Researcher: What surface does the minibinder cover on this target, a SiaC family regulatory phosphoprotein domain-containing protein from Bacteroidota?

The target sequence is: MRKLTYDETPDSLEVTLDKEKSRFEFYGKSLPENCNDFFNPILDWFTEYMKEPNKETIVTFKLDYFNTSSSKKLLEIFFRLQEIHKQKKNVMINWYYQKEDDDMKESGEAFAEMVVIPFKIIPY

The starting binder is: YQQRDDDDFLTAADAVAISVFDAAIAVVEAFRRNPGYDSKDGRRVERRMIRAAMLMIRLAAALLRRNQ

Modeller: Its two helices lie across a largely hydrophobic patch formed by the target's L75, F79, F111 and M114. Around it are the target's polar T68 and charged K72, R80, D103 and E113. All structures and changes in binding here are computed predictions, not observations. Mutations always name binder residues, and the partners they touch belong to the target. Each mutant is built on the best design so far, the incumbent, and compared with it.

Researcher: Take Q3E/A24L/I50K first. Binder Q3 rests against K72, A24 grazes T68, and I50 lies on N67 and T68.

Modeller: It comes out far behind in the prediction. L24 reaches T68, but E3 has no lasting partner and K50 only brushes F66 and S71. Putting a charge where a hydrocarbon nestled is a plausible cost, though the three mutations aren't separated.

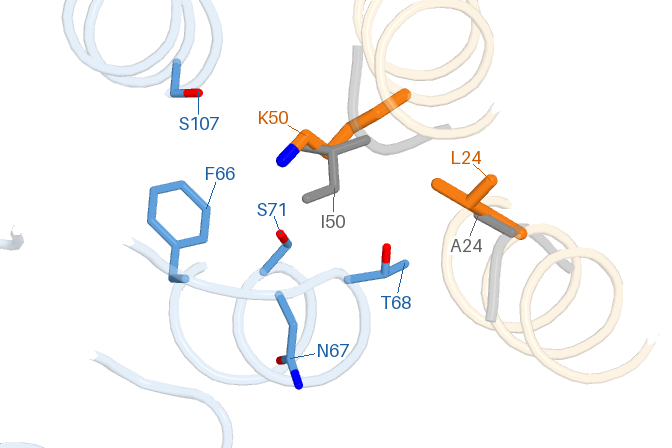
I50K and A24L near the target's F66, N67, T68 and S71, with old side chains gray, new ones orange and target residues blue. Throughout, dashed lines are the polar contacts of just the one model drawn; some don't hold up in repeat predictions, and the text doesn't count them.

Researcher: What about I57L? That isoleucine, on the second helix, touches the target's M114.

Modeller: The calculation plainly favors it, and it becomes the incumbent. L57 keeps M114 and adds A110 and F111, while binder M54 gains F66 and A17 gains M114. Leucine branches farther from the backbone than isoleucine, which probably lets it reach deeper into this hydrophobic patch.

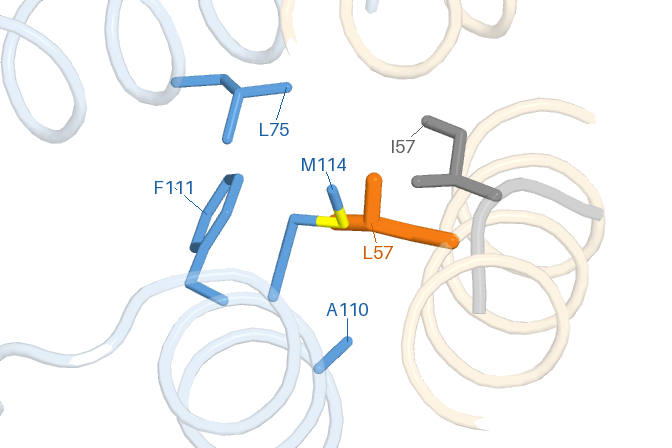
I57L with the target's L75, A110, F111 and M114.

Researcher: And A53H? The alanine, also on the second helix, has no consistent contact with the target.

Modeller: It is predicted to be very harmful. Histidine finds no partner either, and binder L57 loses A110. The larger ring may disturb neighboring side chains, but the contacts don't explain so large a loss.

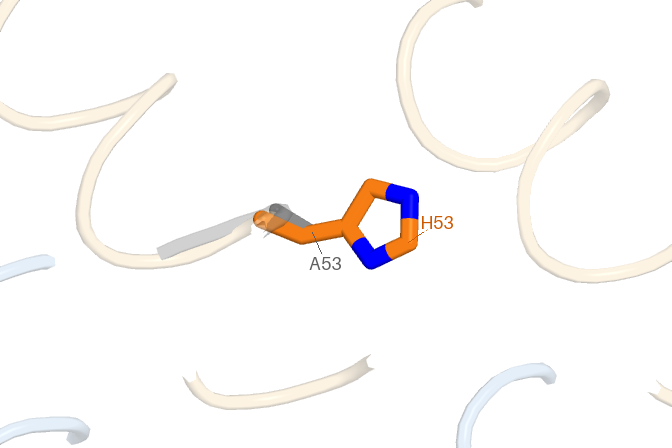
A53H, with no target residue near enough to draw.

Researcher: In D7Y/I25E/R58Y, binder D7 forms a salt bridge with R80, I25 covers T68, S69 and K72, and R58 pairs with E109 and E113 while touching A110.

Modeller: This mutant is strongly disfavored by the calculation, and no reliable bound arrangement emerges. Tyrosines cannot replace those charge pairs, and glutamate puts a charge at a hydrophobic contact. Any of these could be responsible.

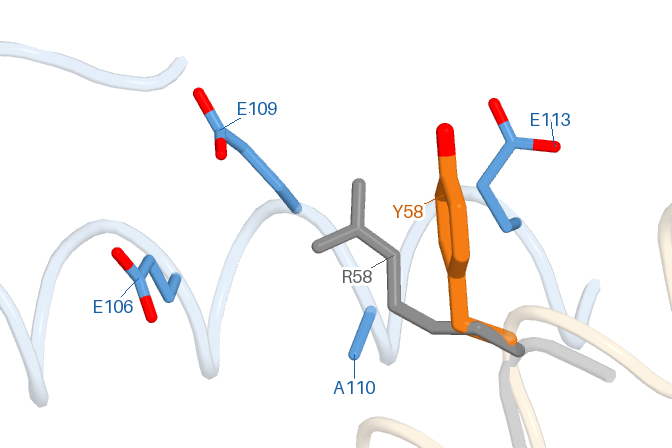
R58Y beside the target's E106, E109, A110 and E113.

Researcher: How does I18K/R47Q/L64V fare? Binder I18 sits among K72, L75, E76 and F79, while R47 skims D103 and L64 skims M114.

Modeller: It falls far behind in the prediction, with the binder's placement uncertain. I suspect I18K most, since it brings a positive charge against hydrophobic residues and near the target's K72, but it isn't isolated.

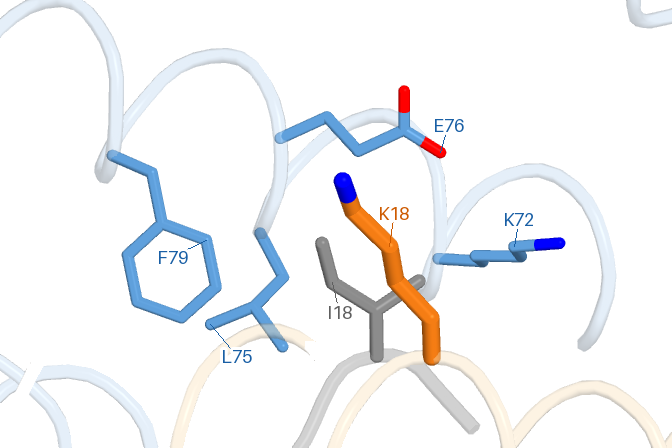
I18K among the target's K72, L75, E76 and F79.

Researcher: Then A17I, on the first helix, where the alanine touches the target's M114?

Modeller: That mutation alone is predicted to be very harmful, leaving no trustworthy complex. The likely reason is space: alanine lets the helix approach closely, and a branched side chain could wedge it away, however hydrophobic the surroundings.

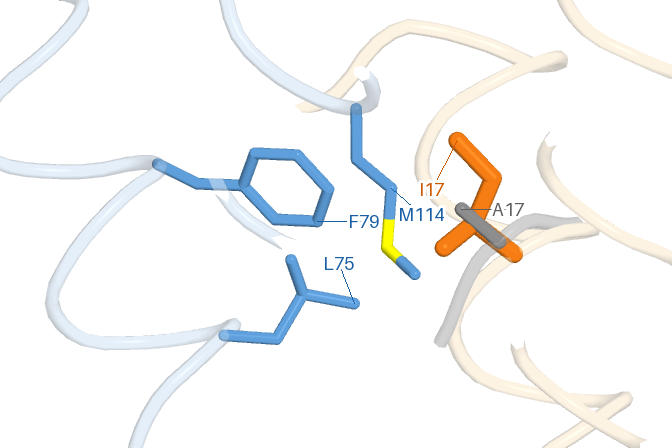
A17I facing the target's L75, F79 and M114.

Researcher: Consider D6N/D7Y/R65F. Binder D6 has no regular partner, D7 pairs with R80, and R65 hydrogen-bonds to the backbone of E113.

Modeller: The calculation disfavors it by a wide margin. N6 now hydrogen-bonds to R80, but neither aromatic residue settles on the target, and binder I18 loses L75. One new hydrogen bond apparently doesn't repay the lost salt bridge and backbone bond.

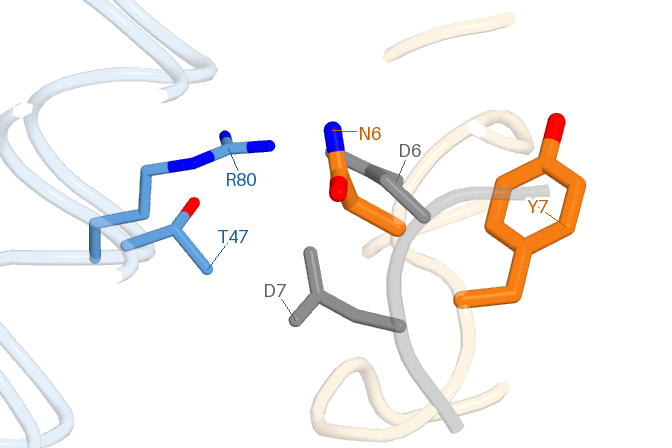
D7Y and D6N near the target's T47 and R80, with the old binder laid onto the new pose.

Researcher: What does M54F do? The binder's methionine lies against F66, S107, A110 and F111.

Modeller: It comes out far behind in the prediction. F54 keeps the last three but loses F66, and binder A17, I18 and L57 each give up a hydrophobic contact. In these surroundings, a rigid ring probably fits less well than a flexible methionine.

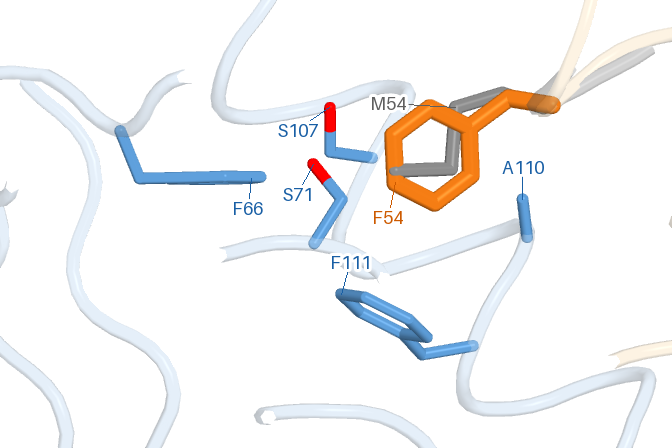
M54F with the target's F66, S71, S107, A110 and F111.

Researcher: And M54F/L57V/A61V? Besides those methionine contacts, binder L57 touches A110, F111 and M114, and A61 touches E113 and M114.

Modeller: Together they are predicted to be harmless, about level with the incumbent, which stays. F54 again loses F66 but now reaches M114, V57 retains only M114, and V61 loses its partners. Binder F21 gains M114 and V28 gains T68. The smaller residue at 57 may make room for the ring, although A61V could also contribute.

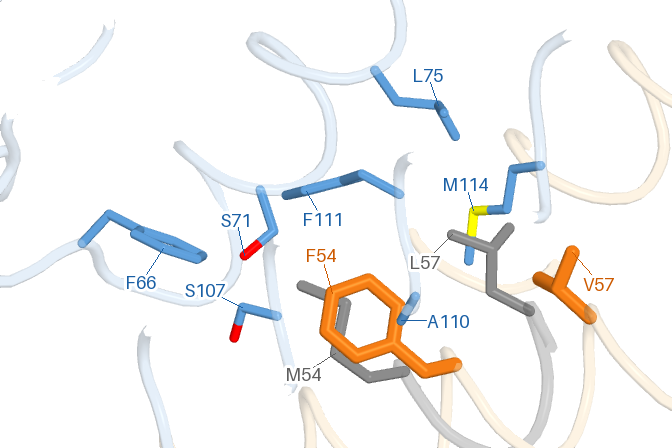
M54F and L57V with the target's F66, S71, L75, S107, A110, F111 and M114.

Researcher: Next is L10M/E46V/R51E. Binder L10 leans on F79, R51 pairs with D103, and E46 touches N67 and hydrogen-bonds to both the side chain and backbone of T68.

Modeller: It is heavily disfavored by the calculation, which cannot dock the binder with confidence. Valine's side chain can't accept those hydrogen bonds, and E51 would face a like charge in D103. Both are credible causes, and L10M's share is unknown.

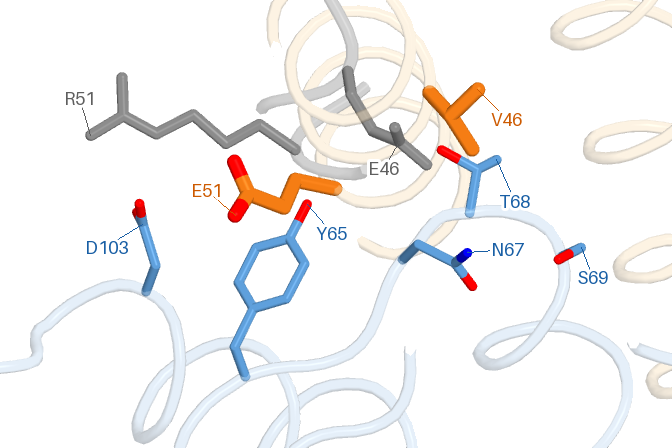
E46V and R51E near the target's N67, T68, S69 and D103, with the mutant laid onto the earlier design's pose.

Researcher: What of L10I/F21M/I50L? Binder L10 touches F79, F21 lies along S71, K72 and L75, and I50 meets F66, N67 and T68.

Modeller: This one comes out clearly ahead in the prediction, and all three mutations carry forward. I10 and M21 keep the same partners, and L50 holds F66 and T68. Elsewhere, binder D14 gains a hydrogen bond to Q82, and A17 reaches L75 as I18 leaves it. Reshaping these side chains while keeping them hydrophobic may seat the helices better, but no single one can take the credit.

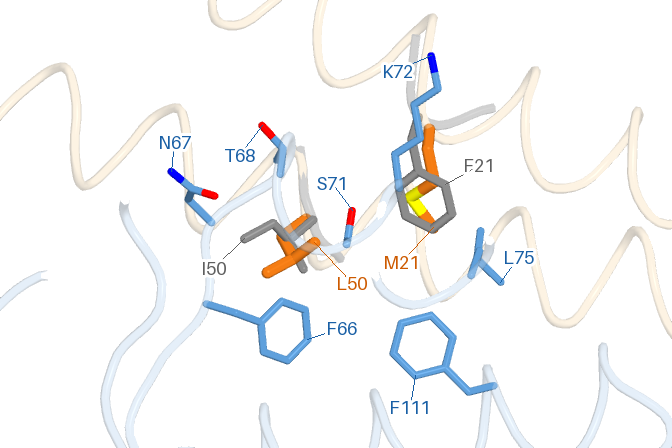
I50L and F21M with the target's F66, T68, S71, K72, L75 and F111.

Researcher: Now F9Y/L57V/L64V. Binder F9 contacts the target's M50, F79, R80 and E83, L57 covers A110, F111 and M114, and L64 just reaches M114.

Modeller: The combination is predicted to be very harmful, and its binding position is unresolved. Tyrosine's hydroxyl may be awkward to accommodate, and valine at 57 may leave a gap without a larger residue at 54. Both are guesses.

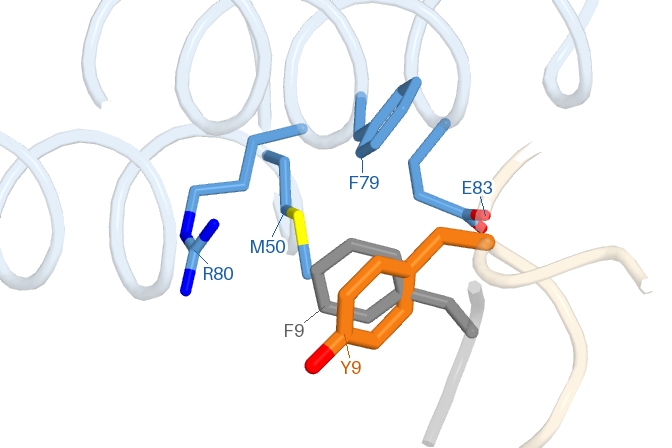
F9Y beside the target's M50, F79, R80 and E83.

Researcher: How about Y1Q/D22E/L57V? Binder Y1, at the tip of the chain, grazes K72, D22 forms a salt bridge with it, and L57 sits as before.

Modeller: It lands far behind in the prediction, again without a dependable complex. D22E keeps its charge and Y1 offers little contact, so suspicion falls on L57V, shared with the previous mutant. Still, that mutation never appears alone.

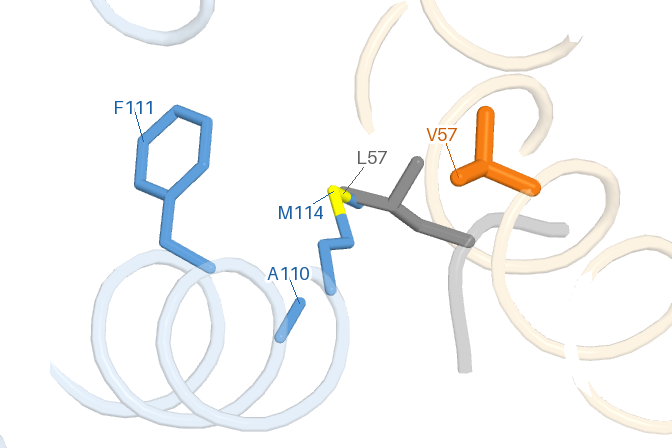
L57V against the target's A110, F111 and M114.

Researcher: In Y1N/D14E/R43E, binder Y1 has that faint K72 contact, D14 touches F79 and hydrogen-bonds to Q82, and R43 has no stable partner.

Modeller: It is predicted to be plainly helpful and takes over as incumbent. E14 keeps both partners, while N1 and E43 hold none. The start of the first helix rearranges: binder F9 leaves the target's M50, F79 and R80 for M114 and V116, and Q3 hydrogen-bonds to K88. That new seating may account for the gain, but which mutation prompts it is unclear.

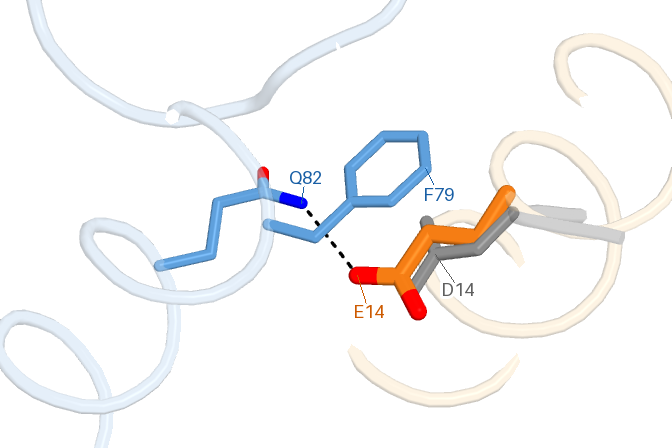
D14E with the target's F79 and Q82.

Researcher: And I18L/E46G/M54F? Binder I18 touches K72 and F79, E46 still bonds to T68, and M54 meets F66, S107, A110 and F111.

Modeller: The calculation strongly disfavors it and finds no convincing placement. Glycine removes the side chain that bonds to T68 and tends to destabilize helices, while F54 arrives with L57 still beside it. I18L can't be judged separately.

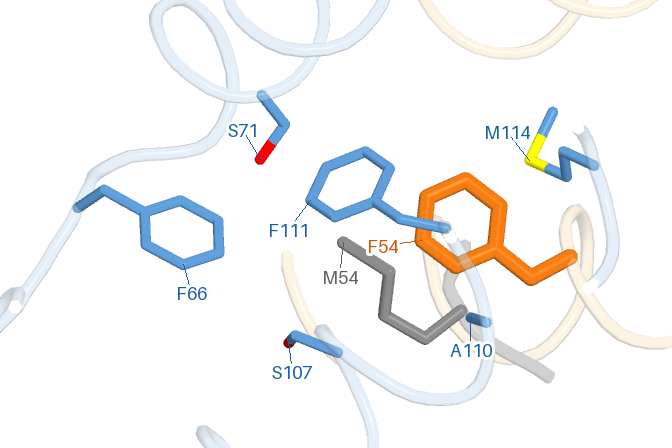
M54F amid the target's F66, S71, S107, A110, F111 and M114.

Researcher: What happens with I10L/D41K/M54F? Binder I10 now lies against Q82, K86 and V116, D41 makes no persistent contact, and M54 has the same four partners.

Modeller: It comes out behind in the prediction, plainly but not drastically. F54 keeps all four, L10 loses K86, and K41 stays unengaged. Binder Q3 also loses K88, F9 loses V116, and L50 loses F66. The fit seems to loosen along both helices, with the blame unassigned.

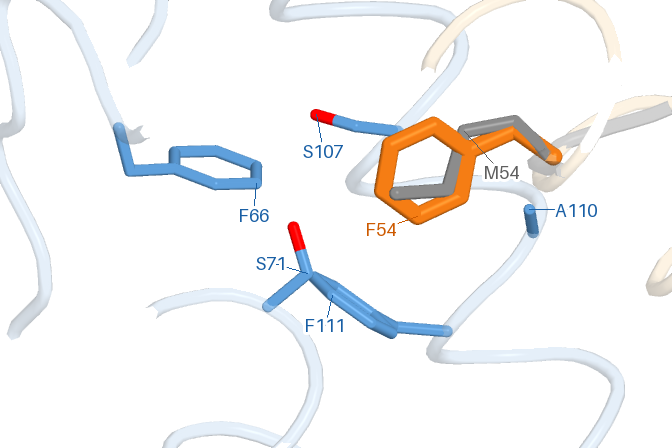
M54F next to the target's F66, S71, S107, A110 and F111.

Researcher: Which design is best overall?

Modeller: The incumbent, carrying Y1N/L10I/D14E/F21M/R43E/I50L/I57L. It comes out far ahead of the start in the prediction, with a confidently modelled interface.

Its sequence is: NQQRDDDDFITAAEAVAISVMDAAIAVVEAFRRNPGYDSKDGERVERRMLRAAMLMLRLAAALLRRNQ

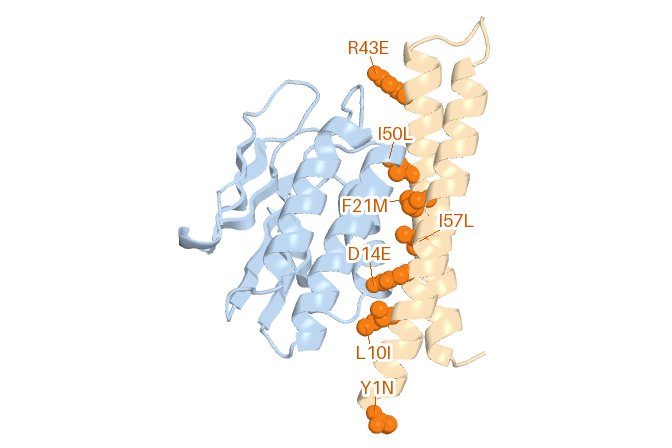
The whole final complex, with the target pale blue, the binder pale orange and side chains that differ from the start as orange spheres.

Researcher: So what does this target want from a binder?

Modeller: The predictions favor a closely fitted hydrophobic center. On the second helix, that means binder L50 against F66 and T68, flexible M54 against F66 and F111, and L57 spanning A110, F111 and M114. On the first, it means small A17 by L75, with hydrophobic I18, M21 and I25 along the target's helix from T68 to F79. Binder F9 and I10 extend the contact to V116.

Around that center, the favored design keeps matched polar partners. Binder E46 bonds to T68, E14 to Q82, Q3 to K88, and R65 to the backbone of E113 and V115. Binder D22 pairs with K72, R51 with D103, and R58 with the acidic E106, E109 and E113.

The calculations argue most directly against isoleucine at binder position 17, histidine at 53, and phenylalanine at 54 unless its neighbors change too. Less certainly, because the mutations come in groups, they disfavor charges at 18, 25 or 50, shortening L57 while M54 remains, and removing the polar anchors at 46, 51, 58 and 65.